Substitutions in a minibinder against a RimJ/RimL family N-acetyltransferase

The target is a RimJ/RimL family protein N-acetyltransferase from Humitalea rosea.

Target sequence (possibly one domain of the protein): MTPQVAARLASWQAPCSSRDVAARIAYMQDAAAHGRGYGLAVVEPHDMAIPCGWVSAEIPRGESNYAMLTYWIGEQYQGLGLMRRAAPRAMAEFFKVLRVPELRAAVQPDNVRSISLLESLGFSRVSAGQIWCSARQRHESCFYYGLRQA

Starting binder: MVILLPQNLIKKGGKMRKYKFKVFLVDDDIPIEVESEVPSKVDDNIIFRAAMEAARDVAEKVRKGKTKGLKKVFKESLKKYIKKLEEEKKR

Computed backbone of the complex, before any changes:
Amino acid sequence: MTPQVAARLASWQAPCSSRDVAARIAYMQDAAAHGRGYGLAVVEPHDMAIPCGWVSAEIPRGESNYAMLTYWIGEQYQGLGLMRRAAPRAMAEFFKVLRVPELRAAVQPDNVRSISLLESLGFSRVSAGQIWCSARQRHESCFYYGLRQA
Amino acid sequence: MVILLPQNLIKKGGKMRKYKFKVFLVDDDIPIEVESEVPSKVDDNIIFRAAMEAARDVAEKVRKGKTKGLKKVFKESLKKYIKKLEEEKKR
Repeated sequence: MTPQVAARLASWQAPCSSRDVAARIAYMQDAAAHGRGYGLAVVEPHDMAIPCGWVSAEIPRGESNYAMLTYWIGEQYQGLGLMRRAAPRAMAEFFKVLRVPELRAAVQPDNVRSISLLESLGFSRVSAGQIWCSARQRHESCFYYGLRQA
Repeated sequence: MVILLPQNLIKKGGKMRKYKFKVFLVDDDIPIEVESEVPSKVDDNIIFRAAMEAARDVAEKVRKGKTKGLKKVFKESLKKYIKKLEEEKKR
């Protein structure tokens, strides 16, 4: 996975080892146990050594009315429509499990692929701002997208 | 294909933990939900990896036309892969 994919999802880090996968599982299980988050692995039948991607939602600390959607799809699986097909099912589960009326996503303005995906899923741009990018250790410009539960 | 991250349904005290798995077969639009018990000492990473392998076995059976017993396929495969991965860890 490249740094550009990680930077597109400001809170998302690329899994590159079995240790990274274990840490991600432990983090998501803790979040789920406390009702703060939920995550799903995207798996392709012929490559079971690593997931093809991830989609998750987390309620930011101090919030209760929305969850931040994050996702990643491995470079070798991009352009195959996997996330466009998987995301609606994941989002339905996130609304159900986290009991929030809205999902939001932060995306860098030049990330045309993510913007296209979010719009195809029904998200609308709601604001612009800054977000901390852990991968590059700096604040970066972003657009915030939102989708309220129907 | 989408796999639900395992949720530990029983937190402490026992030798077994109960997990809930939700497997989406993206191309077939059929979710499969399975509850299974796992020894409490098995690392969550191993459970997650085994669940991915079990989901692959289910997807392969569906590709070959199987329409019944998919939960059983998943549970049997899950136990098989957990055992396999635990043995590899000890080496």

All structures and binding changes here are computed predictions, not measurements.

1. The variant with V to I at position 2 and Q to M at position 7 is predicted to gain affinity. Binder residue 2 moves from target L40 and A86 to L82 and R85. Binder Q7 only grazes the target, whereas M7 lies against target R24, M28, L40 and W54 and forms a backbone hydrogen bond with G39. More nonpolar packing may explain the gain, though neither substitution can be credited alone. Both are carried forward.

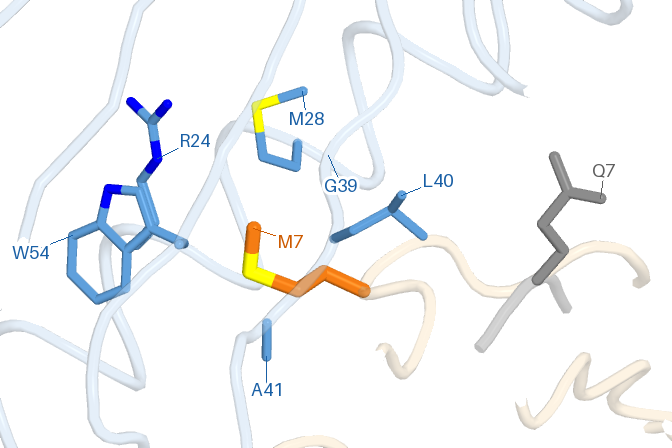
Q to M at position 7, with the old side chain overlaid in gray, the new one in orange, and target R24, M28, G39, L40, A41 and W54 in blue. In every panel, a dashed line is a polar contact in that particular model; the text follows the consensus of the predictions, so the two can differ.

2. M to K at position 1 probably leaves predicted binding just as tight. In this terminal loop, methionine only brushes target V43, E44 and P45, and lysine stays similarly peripheral, so there seems to be little packing to lose. The binder keeps M1.

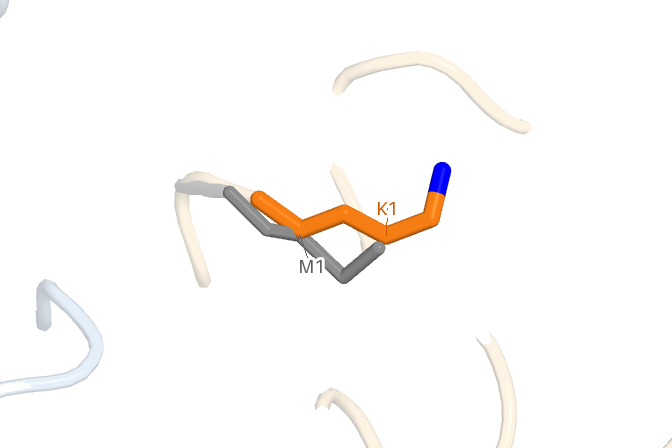
M to K at position 1, with no target residue near enough to be drawn.

3. D to N at position 44 brings no gain and no loss in modelled affinity. The aspartate, in the binder's first helix, hardly reaches target Q29, while asparagine hydrogen-bonds to it. Such a bond may be worth little if it merely replaces one with water, and the binder retains D44.

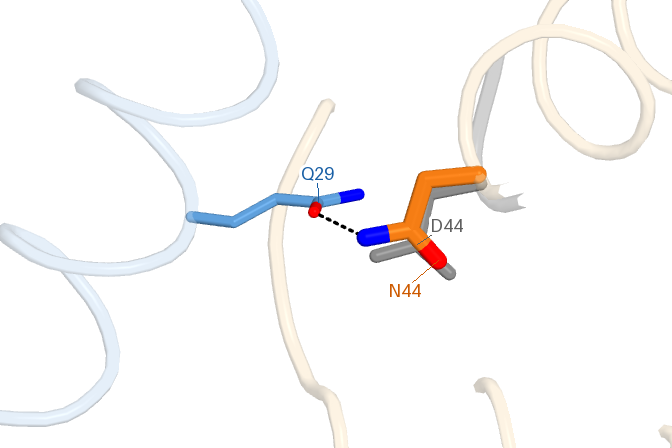
D to N at position 44, beside target Q29.

4. The variant with L to A at position 4 and F to A at position 24 is expected to lose a great deal of affinity. Beforehand, binder L4 sits against target L40, V42, R89 and A90, and binder F24 against R89 and E93. The variant cannot be placed reliably, so its contacts are unknown. Shrinking both side chains plausibly empties a shared hydrophobic patch, and neither substitution is kept.

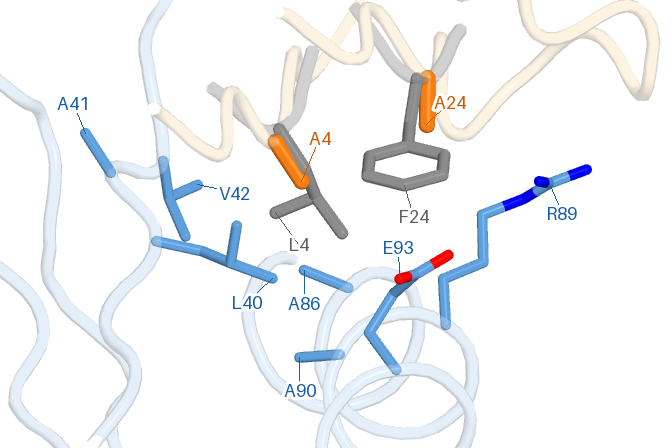
L to A at position 4 and F to A at position 24, with target L40, V42, R89, A90 and E93.

5. L to I at position 4 likely leaves the binder holding less tightly, according to the prediction. Isoleucine has a backbone hydrogen bond with target A41 but lacks leucine's packing against L40, V42, R89 and A90. Nearby, binder I2 loses its packing and binder I3 its backbone bond to target V43. Since the two side chains are the same size, branching next to the backbone appears to be a poor fit here. Leucine stays.

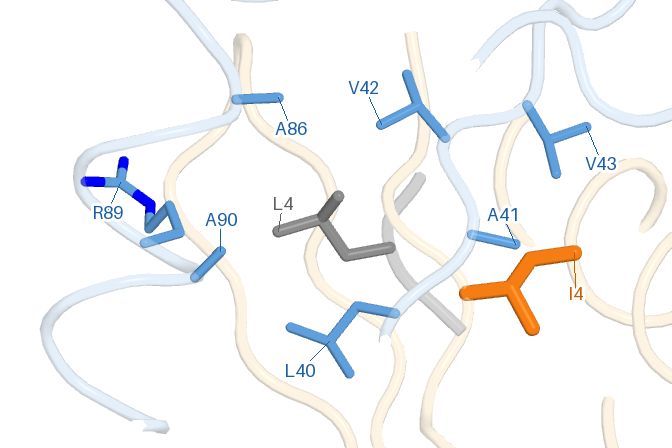
L to I at position 4, among target L40, A41, V42, V43, R89 and A90.

6. P to R at position 6 is a keeper, predicted to bind better. Proline touches target Y38 and L40, and arginine only Y38, while binder M7 gives up its packing with target R24 and M28 and its backbone bond to G39. These contacts don't explain the gain. One possibility is that the binder's first strand benefits from shedding proline, which restricts the backbone and has no amide hydrogen. This becomes the best design so far.

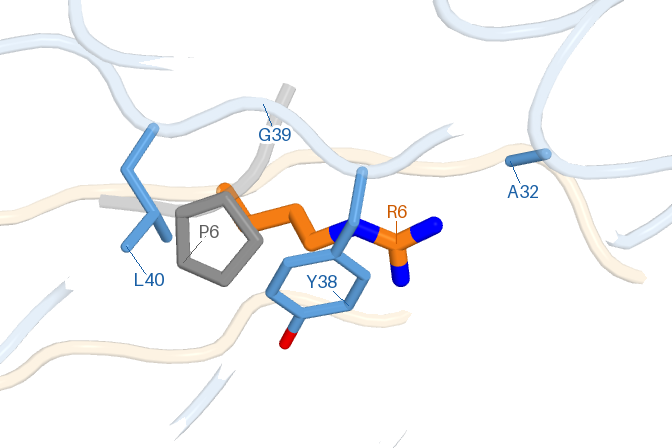
P to R at position 6, near target A32, Y38, G39 and L40.

7. The variant with R to F at position 6 is predicted to match the affinity of the best design so far. Phenylalanine keeps the contact with target Y38 and adds L40. That such different side chains do equally well suggests the previous round's gain comes from removing proline more than from adding charge. Arginine remains.

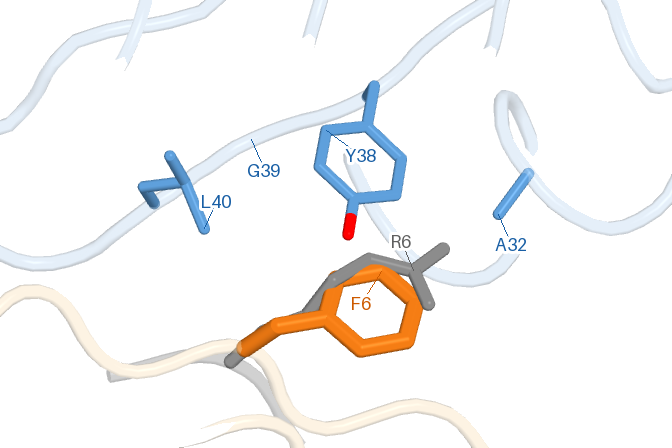
R to F at position 6, near target A32, Y38, G39 and L40.

8. Together, I to Q at position 3 and M to H at position 7 probably loosen binding in the model. Binder Q3 preserves the backbone hydrogen bond to target V43 but loses isoleucine's packing against it. Binder H7 touches target I25 and hydrogen-bonds to Q29, which M7 already binds through its backbone. Putting a polar group beside the target's valine could be the cost, but the two effects can't be separated. Both substitutions are dropped.

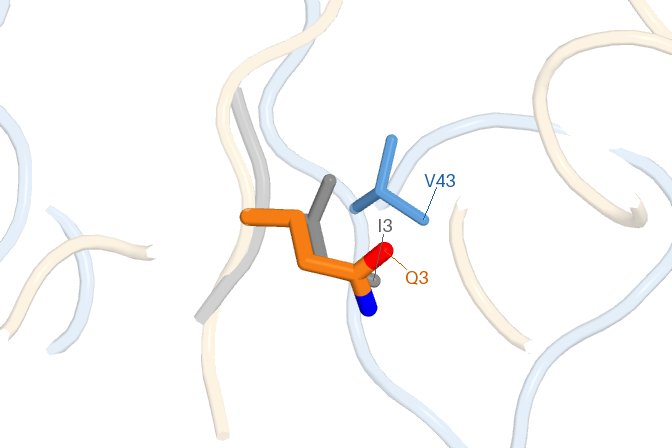
I to Q at position 3, next to target V43.

9. R to F at position 56 comes out even in predicted binding. Arginine rests on target V43 and P45 and hydrogen-bonds to the backbone of E44 and D47. Phenylalanine cannot make those bonds and lies against target P45 and M48. Nonpolar contact seems to offset the lost polar ones, and the binder keeps R56.

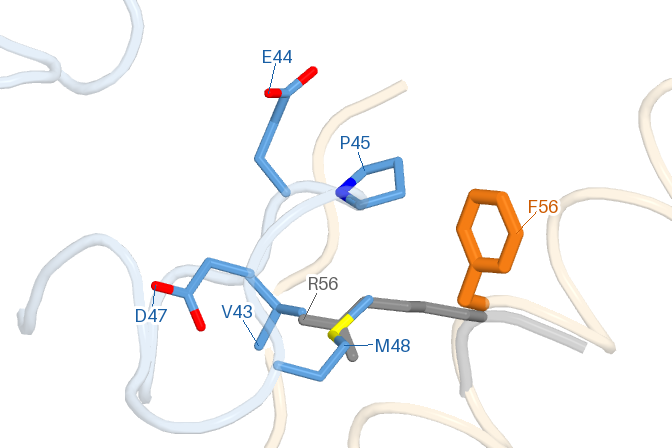
R to F at position 56, with target V43, E44, P45, D47 and M48.

10. The variant with M to W at position 52 is expected to lose affinity. Methionine, on the binder's first helix, fits against target V43, I50 and P51. Tryptophan also reaches M48 and A49, but binder F48 loses touch with target P51. The rigid ring may crowd a spot that a flexible chain fills comfortably, so methionine stays.

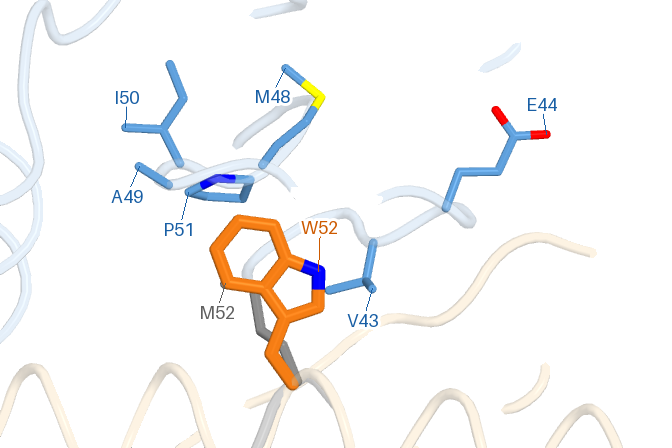
M to W at position 52, against target V43, M48, A49, I50 and P51.

11. E to I at position 53 most likely leaves computed affinity where it is. Glutamate skims target M48, while isoleucine packs against it. Pairing nonpolar side chains is chemically reasonable, but this contact may be too peripheral to matter. The substitution is not adopted.

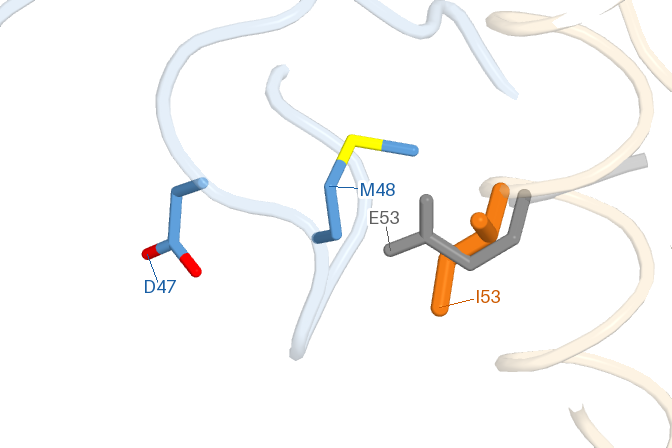
E to I at position 53, near target D47 and M48.

12. I to L at position 3 yields neither gain nor loss in predicted binding. Both residues pack against target V43 and share a backbone hydrogen bond with it. Unlike binder position 4, this site appears to accept either branching pattern. Isoleucine is retained.

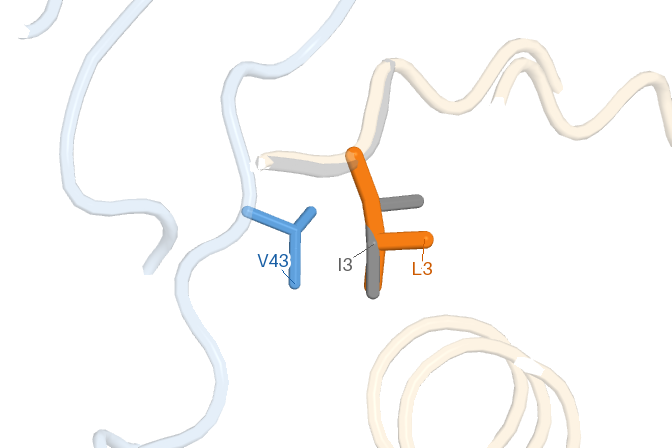
I to L at position 3, next to target V43.

13. The variant with F to R at position 48 is predicted to lose affinity. Binder F48 covers a hydrophobic patch formed by target V21, I25, A41 and P51. Arginine trades that packing for a hydrogen bond to target Q29, and a salt bridge appears between binder D27 and target R85. These polar contacts apparently cannot repay the lost packing, and the substitution is discarded.

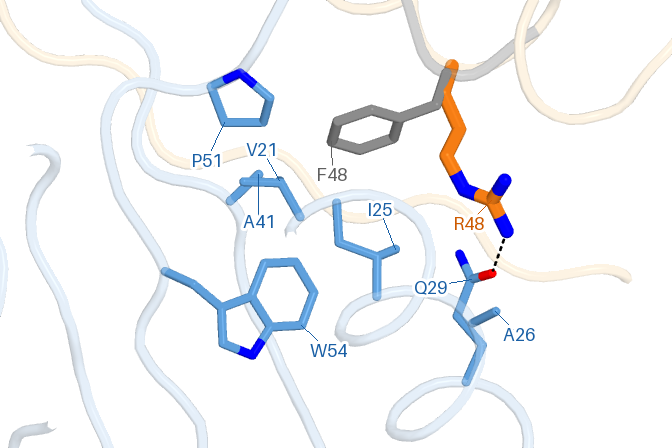
F to R at position 48, with target V21, I25, Q29, A41 and P51.

14. E to S at position 53 probably leaves modelled binding as tight as before. Serine, like glutamate, makes only glancing contact with target M48. With acidic, nonpolar and small polar residues performing alike, this position seems to contribute little. Glutamate stays.

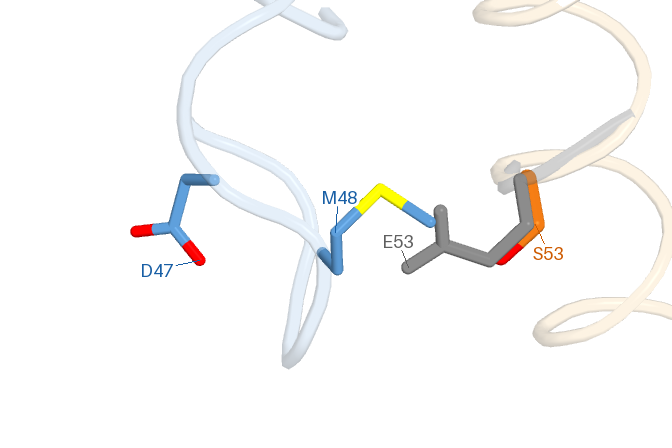
E to S at position 53, near target D47 and M48.

15. The variant with L to A at position 4 and F to Y at position 24 is one to drop, predicted to bind far worse. Binder A4 still reaches target L40 but loses V42, R89 and A90. Binder Y24 maintains the ring's packing with target L40, R89 and E93 and adds a hydrogen bond to E93. New salt bridges from binder D27 and D29 to target R85 and R89 don't rescue it. Given round 5, the missing leucine is the likelier cause, although tyrosine is not tested alone.

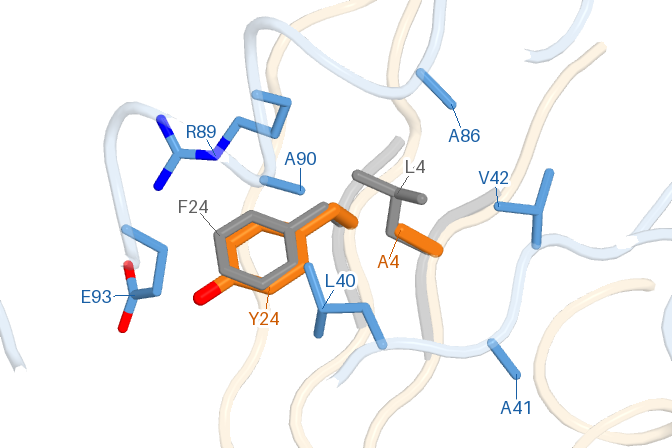
L to A at position 4 and F to Y at position 24, with target L40, V42, R89, A90 and E93.

16. The variant with F to L at position 48 is expected to gain affinity. Leucine holds on to target V21, I25 and P51 while letting go of A41. Along the same helix, binder R49 now meets target S18 and binder E53 packs against target M48. A smaller residue that is still hydrophobic may let the helix settle more closely, which would also fit arginine's poor showing here. The substitution is kept.

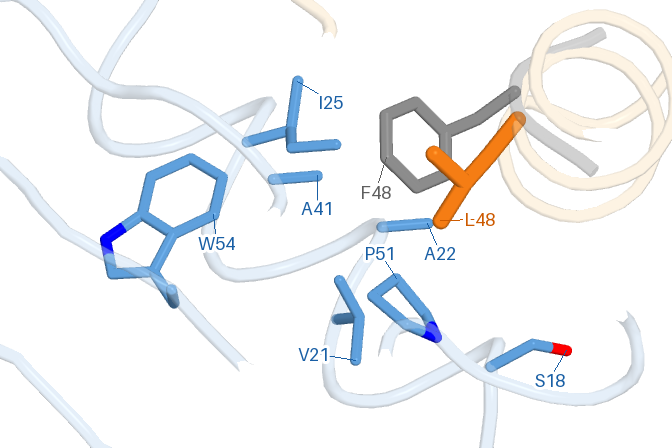
F to L at position 48, with target S18, V21, I25, A41 and P51.

The best design overall comes from round 16 and is predicted to bind far better than the starting binder, with a confidently modelled interface. It carries V to I at position 2, P to R at position 6, Q to M at position 7 and F to L at position 48.

Final binder: MIILLRMNLIKKGGKMRKYKFKVFLVDDDIPIEVESEVPSKVDDNIILRAAMEAARDVAEKVRKGKTKGLKKVFKESLKKYIKKLEEEKKR

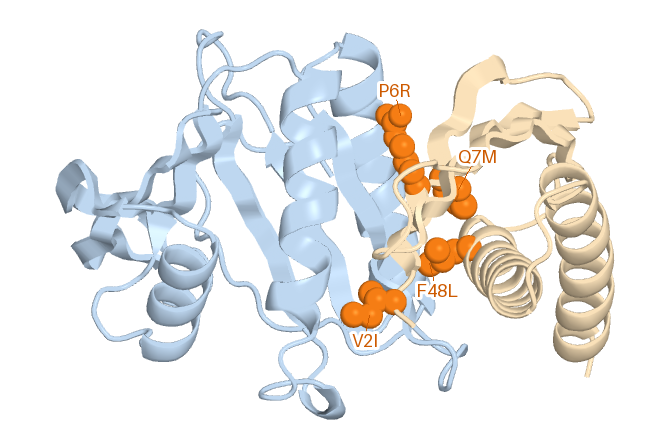
The whole final complex, with the target in pale blue, the binder in pale orange and the side chains that differ from the start as orange spheres.

For this target, the predictions favor a binder strand paired with the target's own, with binder I3 and L5 making backbone hydrogen bonds to target V43 and A41. Binder position 4 does best with leucine, tucked between target L40, V42, R89 and A90, where even isoleucine falls short. An aromatic ring at position 24 packs beside it, though its separate contribution is untested. Position 3 accepts isoleucine or leucine, and position 6 prefers arginine or phenylalanine to proline. Binder I2 and M7 are supported only as a pair.

On the binder's helix, the predictions favor medium-sized hydrophobic residues: leucine at position 48 against target V21, I25 and P51, and methionine at position 52 against target V43, M48, I50 and P51. Binder positions 1, 44, 53 and 56 tolerate the substitutions tried without improving. The modelled results argue against arginine at position 48, tryptophan at position 52, and giving up well-fitted hydrophobic packing in exchange for hydrogen bonds or salt bridges.